Substitutions in a minibinder directed at a ribonuclease P protein

The protein component of ribonuclease P from Stomatobaculum poses a mixed chemical problem. Aromatic and aliphatic side chains lie exposed across a helix and the adjoining sheet, bordered by serines, lysines and arginine. A binder must cover the nonpolar surface while leaving the polar groups either hydrated or suitably paired. The candidate here is a helical minibinder of 94 residues. Nothing below is measured; every structure and outcome is computed.

Target sequence: MRRFPSIKDNCEFRQIYESGGTRADRNLVLYLCFRPAGDSRIGISASKKIGNSVVRHRVTRVLREIFRLHRHAFTSPCDLIFVVRKDGAKQDYRTLEASFLKLCRAQGILEEARC

Starting binder: GLERELKEAAKAILESKKSAREKLREAYKLAKVVRELGDERLMRAFKRDVVRQAFEAGLSAKMALVFAMVVSAVEVDPDIDEDDVERMYEFGQQ

Computed backbone of the complex, before any changes:
């Protein structure tokens, strides 16, 4: 099991404060903070308000699989926390994937075409 | 002014003798109040103050990140509840 590294100086405070960001759509809230090194990590909050345990486990599994498939395309290692909103709990895989990617792109960890 | 009052409230929360879990819940409740004020600069300043006070209180940088995450989540989603805060706290403990 992997442990979070200890942050030890003013550079790490600056990374948390200046690089951290939050985006949301109707399905998900994403908080993201860049890491200095290591693998990206995902946390998922699926509170009881969004559904029963079957619903919560299903959406958690879906988001973890999406992360697994896309994490090698991240431009920098980061910690991601997704909070599942009520509308997101019932969405299919493709809709959750679209939200995941849109929010990640808005945070700058995935490249997208420029016009 | 109000920004100073919120800075002192963040300081009071993080300097208290309560557990990190209880401090996080208090920060969450105050973040909801700040969100209702509708001032994005005030929310940004509050987040900065909470993170700074977490470091000054001797909490790990990982736990300071959790405070930042909770405040940020409240900013964008009014339906964030205490169960979500608990899940974020648990993420920070891993």

Initially, binder helix 3 lies against target Phe13, Ile16 and Tyr17, and helix 4 crosses the sheet around target Tyr31. The following acidic loop and helix 5 meet target Ser45, Lys49, Ile81 and Arg85. Each mutant is built from and compared with the reference, meaning the best design so far. All substitutions are in the binder.

The combination V51M, D83T and F91L, compared with the starting reference, produces much looser predicted binding. In the reference, Val51 touches target Phe13, Asp83 hydrogen-bonds to the backbone of target Lys48, and Phe91 covers target Ile42, Gly43 and Ile81. Leucine may cover that flat patch less well than a ring, but the mutant cannot be placed reliably and no single substitution can be blamed.

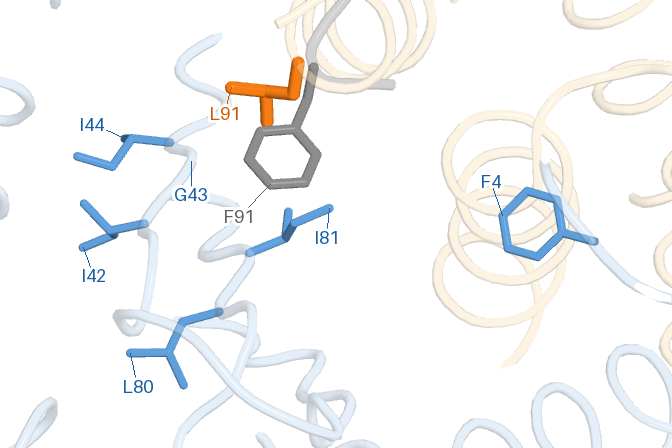
F91L near target Ile42, Gly43 and Ile81, with the old side chain gray, the new one orange and target residues blue. Each close-up shows one of several predicted models, with close polar atoms joined by dashes; some don't hold up in repeat predictions, and the text doesn't count them.

Given R44I and I80A, the mutant is expected to fall short of the reference in binding. Binder Arg44 only grazes target Tyr17, whereas Ile80 rests on target Val83. Shortening isoleucine to alanine plausibly gives up that nonpolar contact, although there is no dependable model of the complex to confirm it.

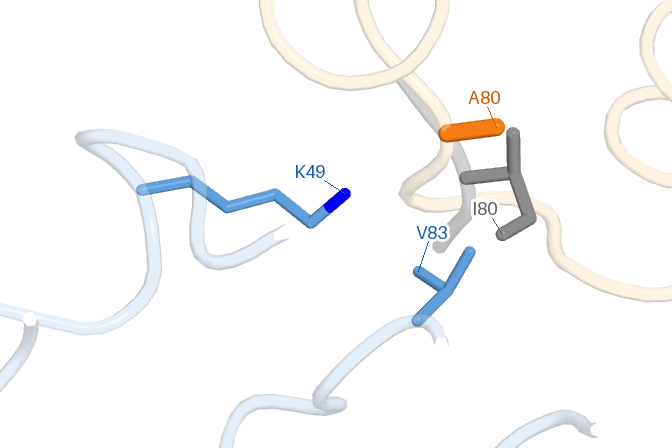
I80A beside target Lys49 and Val83.

Once A61V and D84L are introduced, the binder is predicted to hold the target far more loosely. Binder Ala61 is marginal, just reaching target Ile16, but Asp84 makes a hydrogen bond to target Ser45 and a salt bridge with target Lys49. Leucine can supply neither, which may explain why no convincing binding mode emerges.

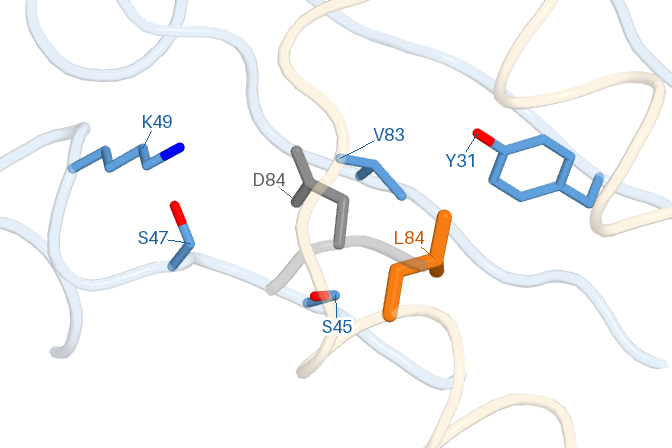
D84L among target Ser45, Ser47 and Lys49.

Relative to the reference, D83A, F91Y and Q94L produce looser modelled binding. Binder Ala83 forfeits the hydrogen bond to target Lys48, Tyr91 gains one to target Asp79, and Leu94 brushes target Arg41. The binder shifts, and its Arg48, Arg52 and Phe55 leave target Tyr17, Phe13 and Ile16, respectively. The new bond apparently does not repay these losses.

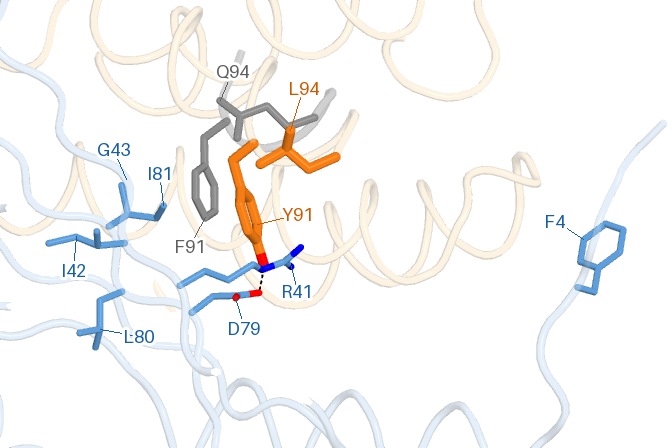
F91Y and Q94L with target Arg41, Asp79 and Ile81.

Given K47L and F55L, the mutant is expected to surpass the reference in binding, and it becomes the new reference. Binder position 47 skims target Tyr17 with either side chain. Leu55 keeps the contacts with target Phe13 and Ile16 and adds target Ile7. A branched side chain may fit this nonpolar corner well, though the two substitutions are not tested separately.

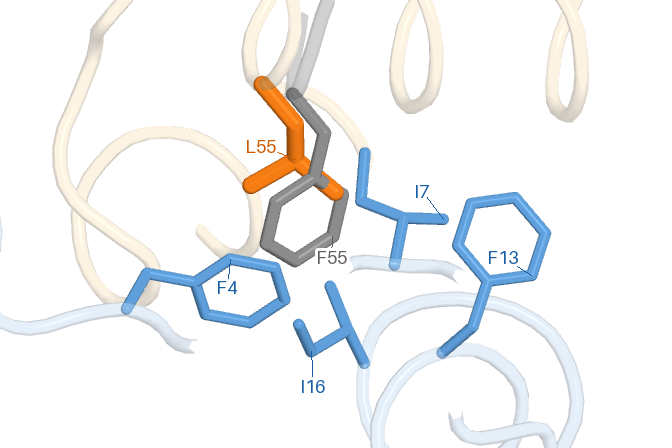
F55L near target Ile7, Phe13 and Ile16.

With L47I, A64K and D79A in place, the binder is predicted to bind more loosely. Binder positions 47 and 64 lose their faint contacts with target Tyr17 and Ile16. Ala79 retains the backbone hydrogen bond to target Lys49, but binder Asp83 loses its bond to target Lys48. Removing an acid and adding a lysine could also reduce attraction to this basic site.

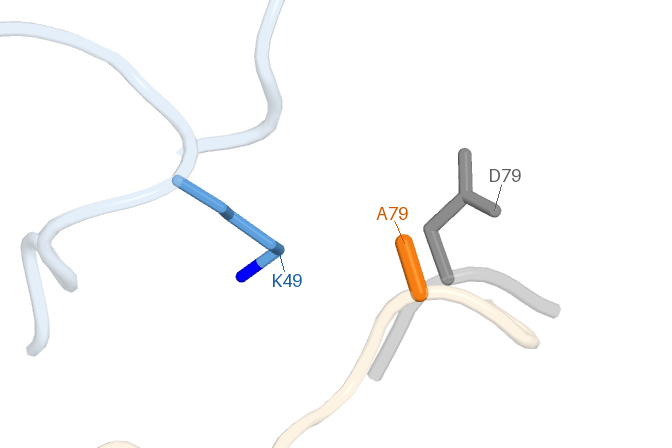
D79A next to target Lys49.

Against the reference, R52E, D81L and D84Y yield much weaker computed binding. Beforehand, binder Arg52 lies on target Phe13, Asp81 hydrogen-bonds to target Ser47, and Asp84 engages target Ser45 and Lys49. Bulky residues in place of both aspartates probably disrupt this polar cluster, and glutamate may suit the aromatic ring poorly. The mutant's placement remains unresolved.

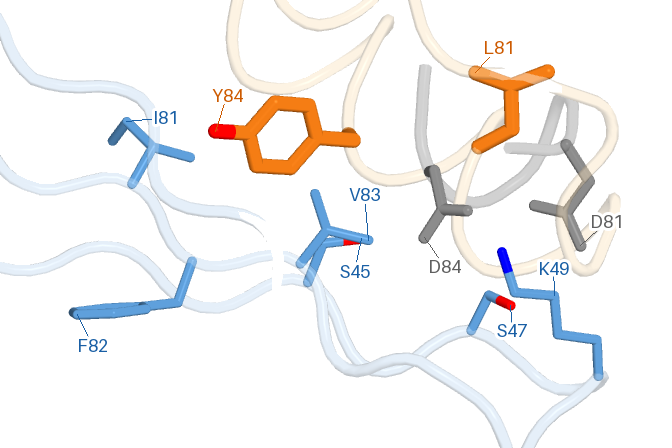
D84Y and D81L, overlaid on the earlier design's pose, near target Ser45, Ser47 and Lys49.

Given V76Y and D83N, binding is expected to fall far short of the reference. Binder Val76 fits against target Thr22, Ala24 and Val29, where tyrosine may be too large. Asparagine preserves the size of binder Asp83 but removes its charge beside target Lys48. Either could matter, and no trustworthy structure distinguishes them.

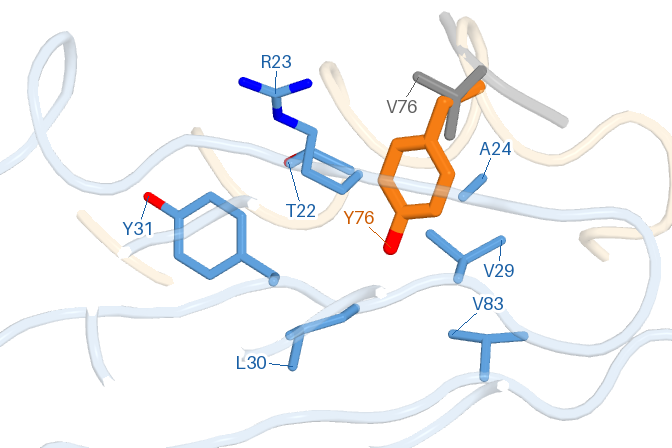
V76Y, overlaid on the earlier design's pose, with target Thr22, Ala24 and Val29.

Once L55F, M69L and M88S are made, the binder is modelled as binding much more loosely. Its Phe55 reaches only target Phe13, Leu69 adds target Val83 to Tyr31 and Ile81, and Ser88 trades a light contact with target Val83 for one with Ser45. The binder moves, separating its Val76, Ile80 and Asp81 from target Thr22, Val83 and Ser47. The flexible methionines may help seat the helices on the sheet.

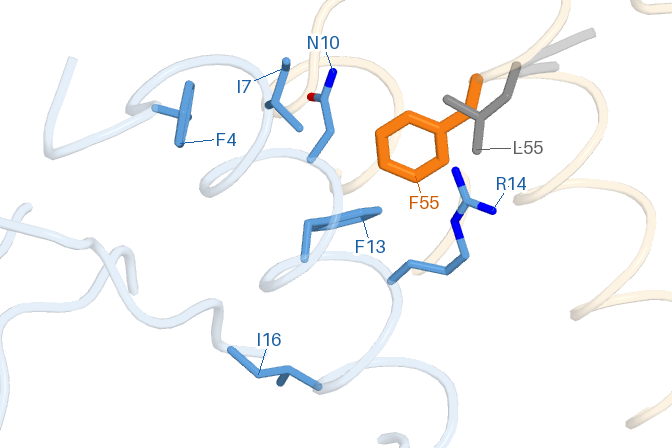
L55F with target Ile7, Phe13 and Ile16.

Compared with the reference, L47K, L55F and A68N produce tighter predicted binding, and this mutant is carried forward. Binder Lys47 has no persistent partner, and Phe55 now lies against target Asp9 and Glu12. Where Ala68 scarcely reached target Ile16 and Tyr31, Asn68 rests on Ile16 and hydrogen-bonds to both its backbone and Tyr31. The first two substitutions restore starting residues, so A68N alone accounts for the gain over the starting design. Its short amide, able to donate and accept hydrogen bonds, seems well suited to linking the target's helix and sheet.

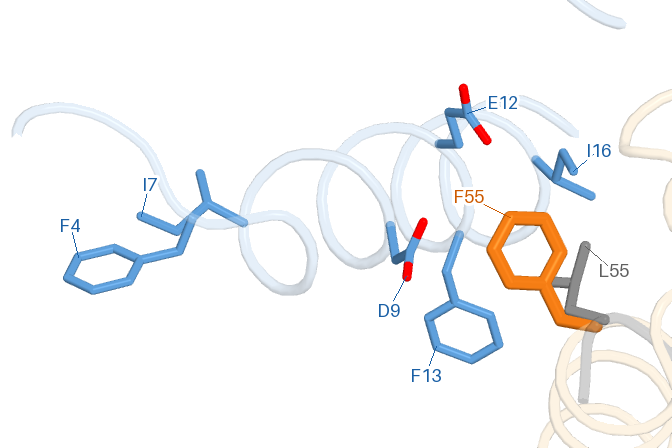
L55F with target Asp9, Glu12, Phe13 and Ile16.

Given R44P, R52L and D84L, the mutant is expected to bind far less well than the reference. Binder Arg44 has no stable contact here, but proline could distort helix 3. Leu52 replaces an arginine lying on target Phe13, and Leu84 again removes the carboxylate serving target Ser45 and Lys49. Without a reliable bound arrangement, these remain possible causes only.

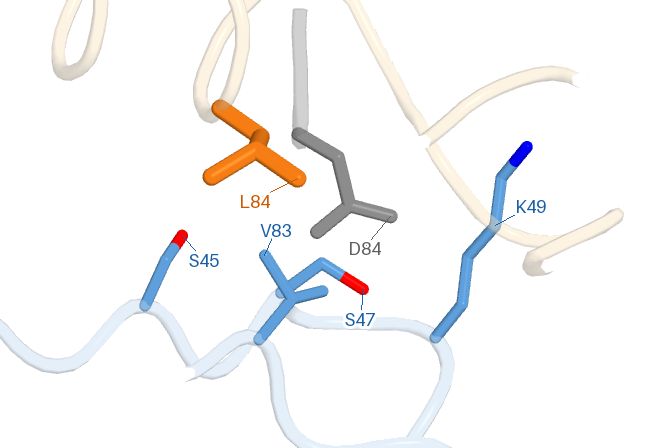
D84L near target Ser45, Lys49 and Val83.

After E75R and R87G are introduced, the binder is predicted to bind about as before, and the reference is retained. Binder position 75 stays out of contact. Arg87 had hydrogen-bonded to the backbone of target Ile44 while sitting near the like-charged target Arg64; Gly87 instead bonds through its own backbone to target Ser45. The binder shifts, bringing its Asp79 and Asp84 to target Arg85 and its Asp83 to target Lys49. Meanwhile its Val51 and Arg52 leave target Phe13, so gains and losses may cancel.

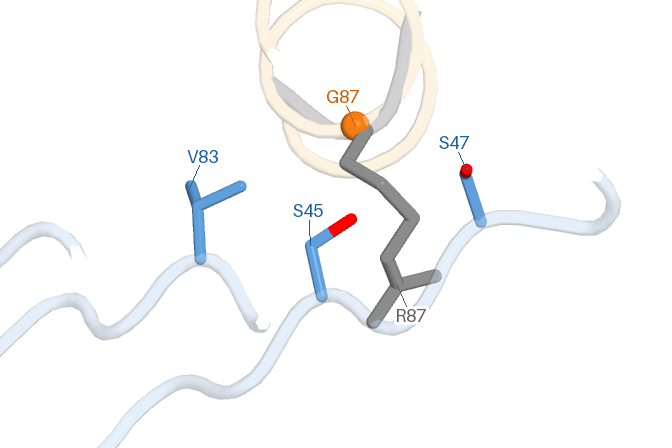
R87G near target Ser45, Ser47 and Val83, with the old binder overlaid on the new pose.

The pair A61P and D79N, set against the reference, produces much looser computed binding. Binder Pro61 loses a slight contact with target Ile16, and Asn79 gives up the backbone bond to target Lys49, merely brushing target Arg85. In the displaced complex, binder Asp84 pairs with that arginine, but binder Leu65, Ser72 and Val76 lose contacts with the sheet. Proline may disturb helix 4, though the lost charge could also contribute.

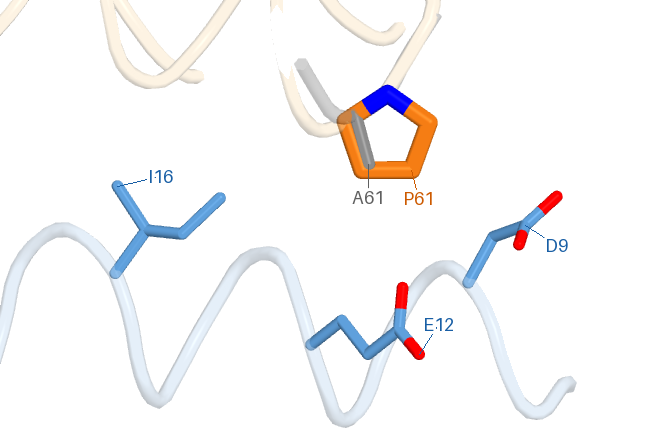
A61P near target Asp9, Glu12 and Ile16, with the old binder overlaid on the new pose.

Given N68E and I80L, the mutant is expected to trail the reference in binding by a wide margin. Binder Leu80 still touches target Val83. Glu68 hydrogen-bonds to target Tyr17 and Tyr31 but loses the backbone of target Ile16, while binder Arg48 and Arg52 leave target Tyr17 and Phe13. Glutamate is longer than asparagine and cannot donate to a backbone carbonyl, which makes it the likelier cause, although it is not tested alone.

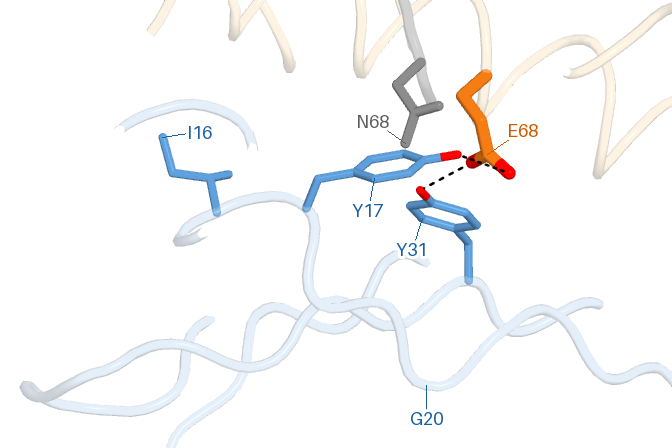
N68E among target Ile16, Tyr17 and Tyr31.

Once E36A, D81T and R87G are in place, the binder is predicted to bind more tightly, and all three are kept. Binder position 36 makes no lasting target contact, and Thr81 relinquishes the hydrogen bond to target Ser47. Gly87 again bonds to target Ser45, and the binder shifts so that its Asp79 and Asp84 meet target Arg85 and its Asp83 meets target Lys49. Helix 4 sheds some contacts with the sheet. Glycine may allow a closer approach and relieve repulsion from target Arg64, yet R87G brought no net gain alongside E75R, so its companions evidently matter. This time binder Val51 and Arg52 stay on target Phe13, which could explain the difference.

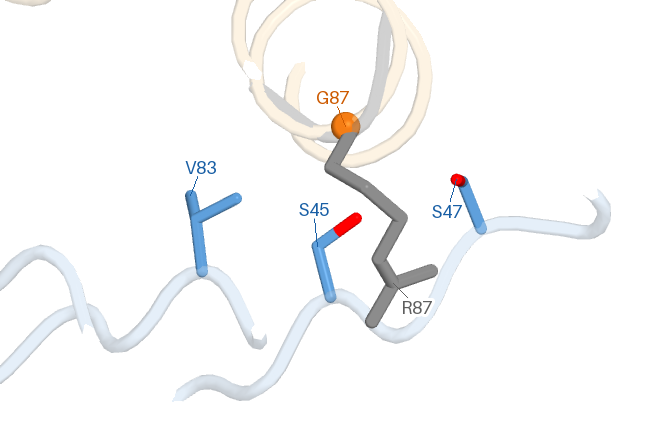
R87G beside target Ser45, Ser47 and Val83, with the old binder superimposed on the new pose.

Compared with the reference, N68A and G87R produce far looser predicted binding, with no well-defined complex. Alanine cannot make the hydrogen bonds from binder position 68 to target Ile16 and Tyr31, and arginine returns bulk and positive charge beside target Ser45. Only E36A and D81T still distinguish this mutant from the start, so those two alone do not sustain the improvement.

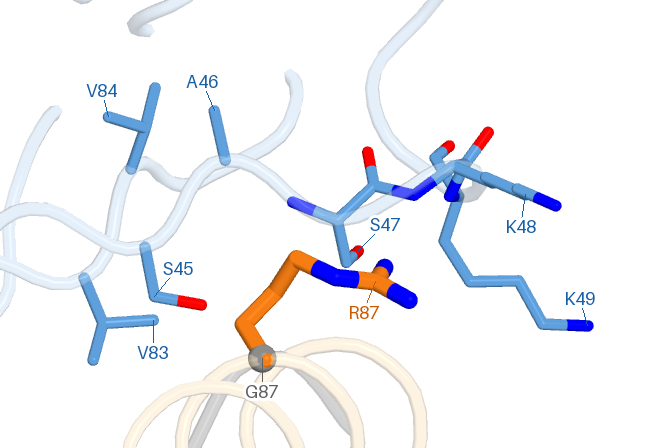
G87R, overlaid on the earlier design's pose, near target Ser45, Ser47 and Val83.

The best design overall carries E36A, A68N, D81T and R87G. It is predicted to bind far better than the starting binder, and its interface is modelled with confidence.

Final binder: GLERELKEAAKAILESKKSAREKLREAYKLAKVVRALGDERLMRAFKRDVVRQAFEAGLSAKMALVFNMVVSAVEVDPDITEDDVEGMYEFGQQ

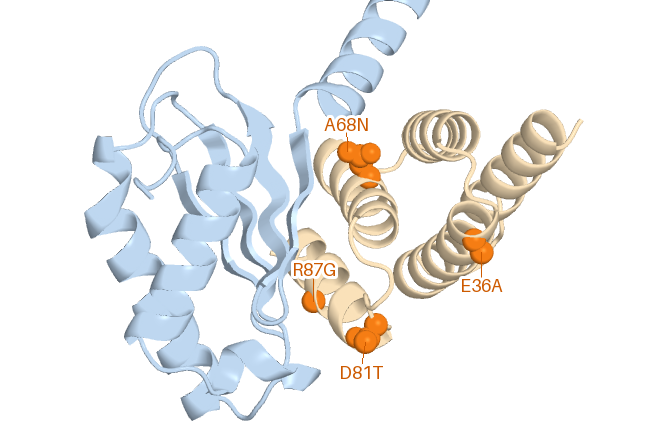
The whole final complex, with the target pale blue, the binder pale orange and side chains that differ from the start as orange spheres.

The predictions favor nonpolar coverage joined to closely fitted polar contacts. Binder Val51, Arg52 and a hydrophobic residue at 55, either phenylalanine or leucine, cover the patch formed by target Phe13 and Ile16. Binder Leu65, Met69, Val76, Met88 and Phe91 cover the target's sheet at Thr22, Val29, Tyr31, Ile81 and Val83. Between these surfaces, asparagine at binder position 68 is the best-supported single choice, bonding to the target's Ile16 backbone and Tyr31. At the basic edge, the models favor aspartates at binder positions 77, 79, 83 and 84, facing target Arg85 and Lys49. They also favor glycine at 87 against target Ser45, at least in company with binder Ala36 and Thr81.

The disfavored changes are bulky uncharged residues at binder position 84, loss of the acid at 79 or 83, glutamate or alanine at 68, a large ring at 76, and proline in the contacting helices. Each appears together with other substitutions, so these cautions are largely inferences from the combined predictions.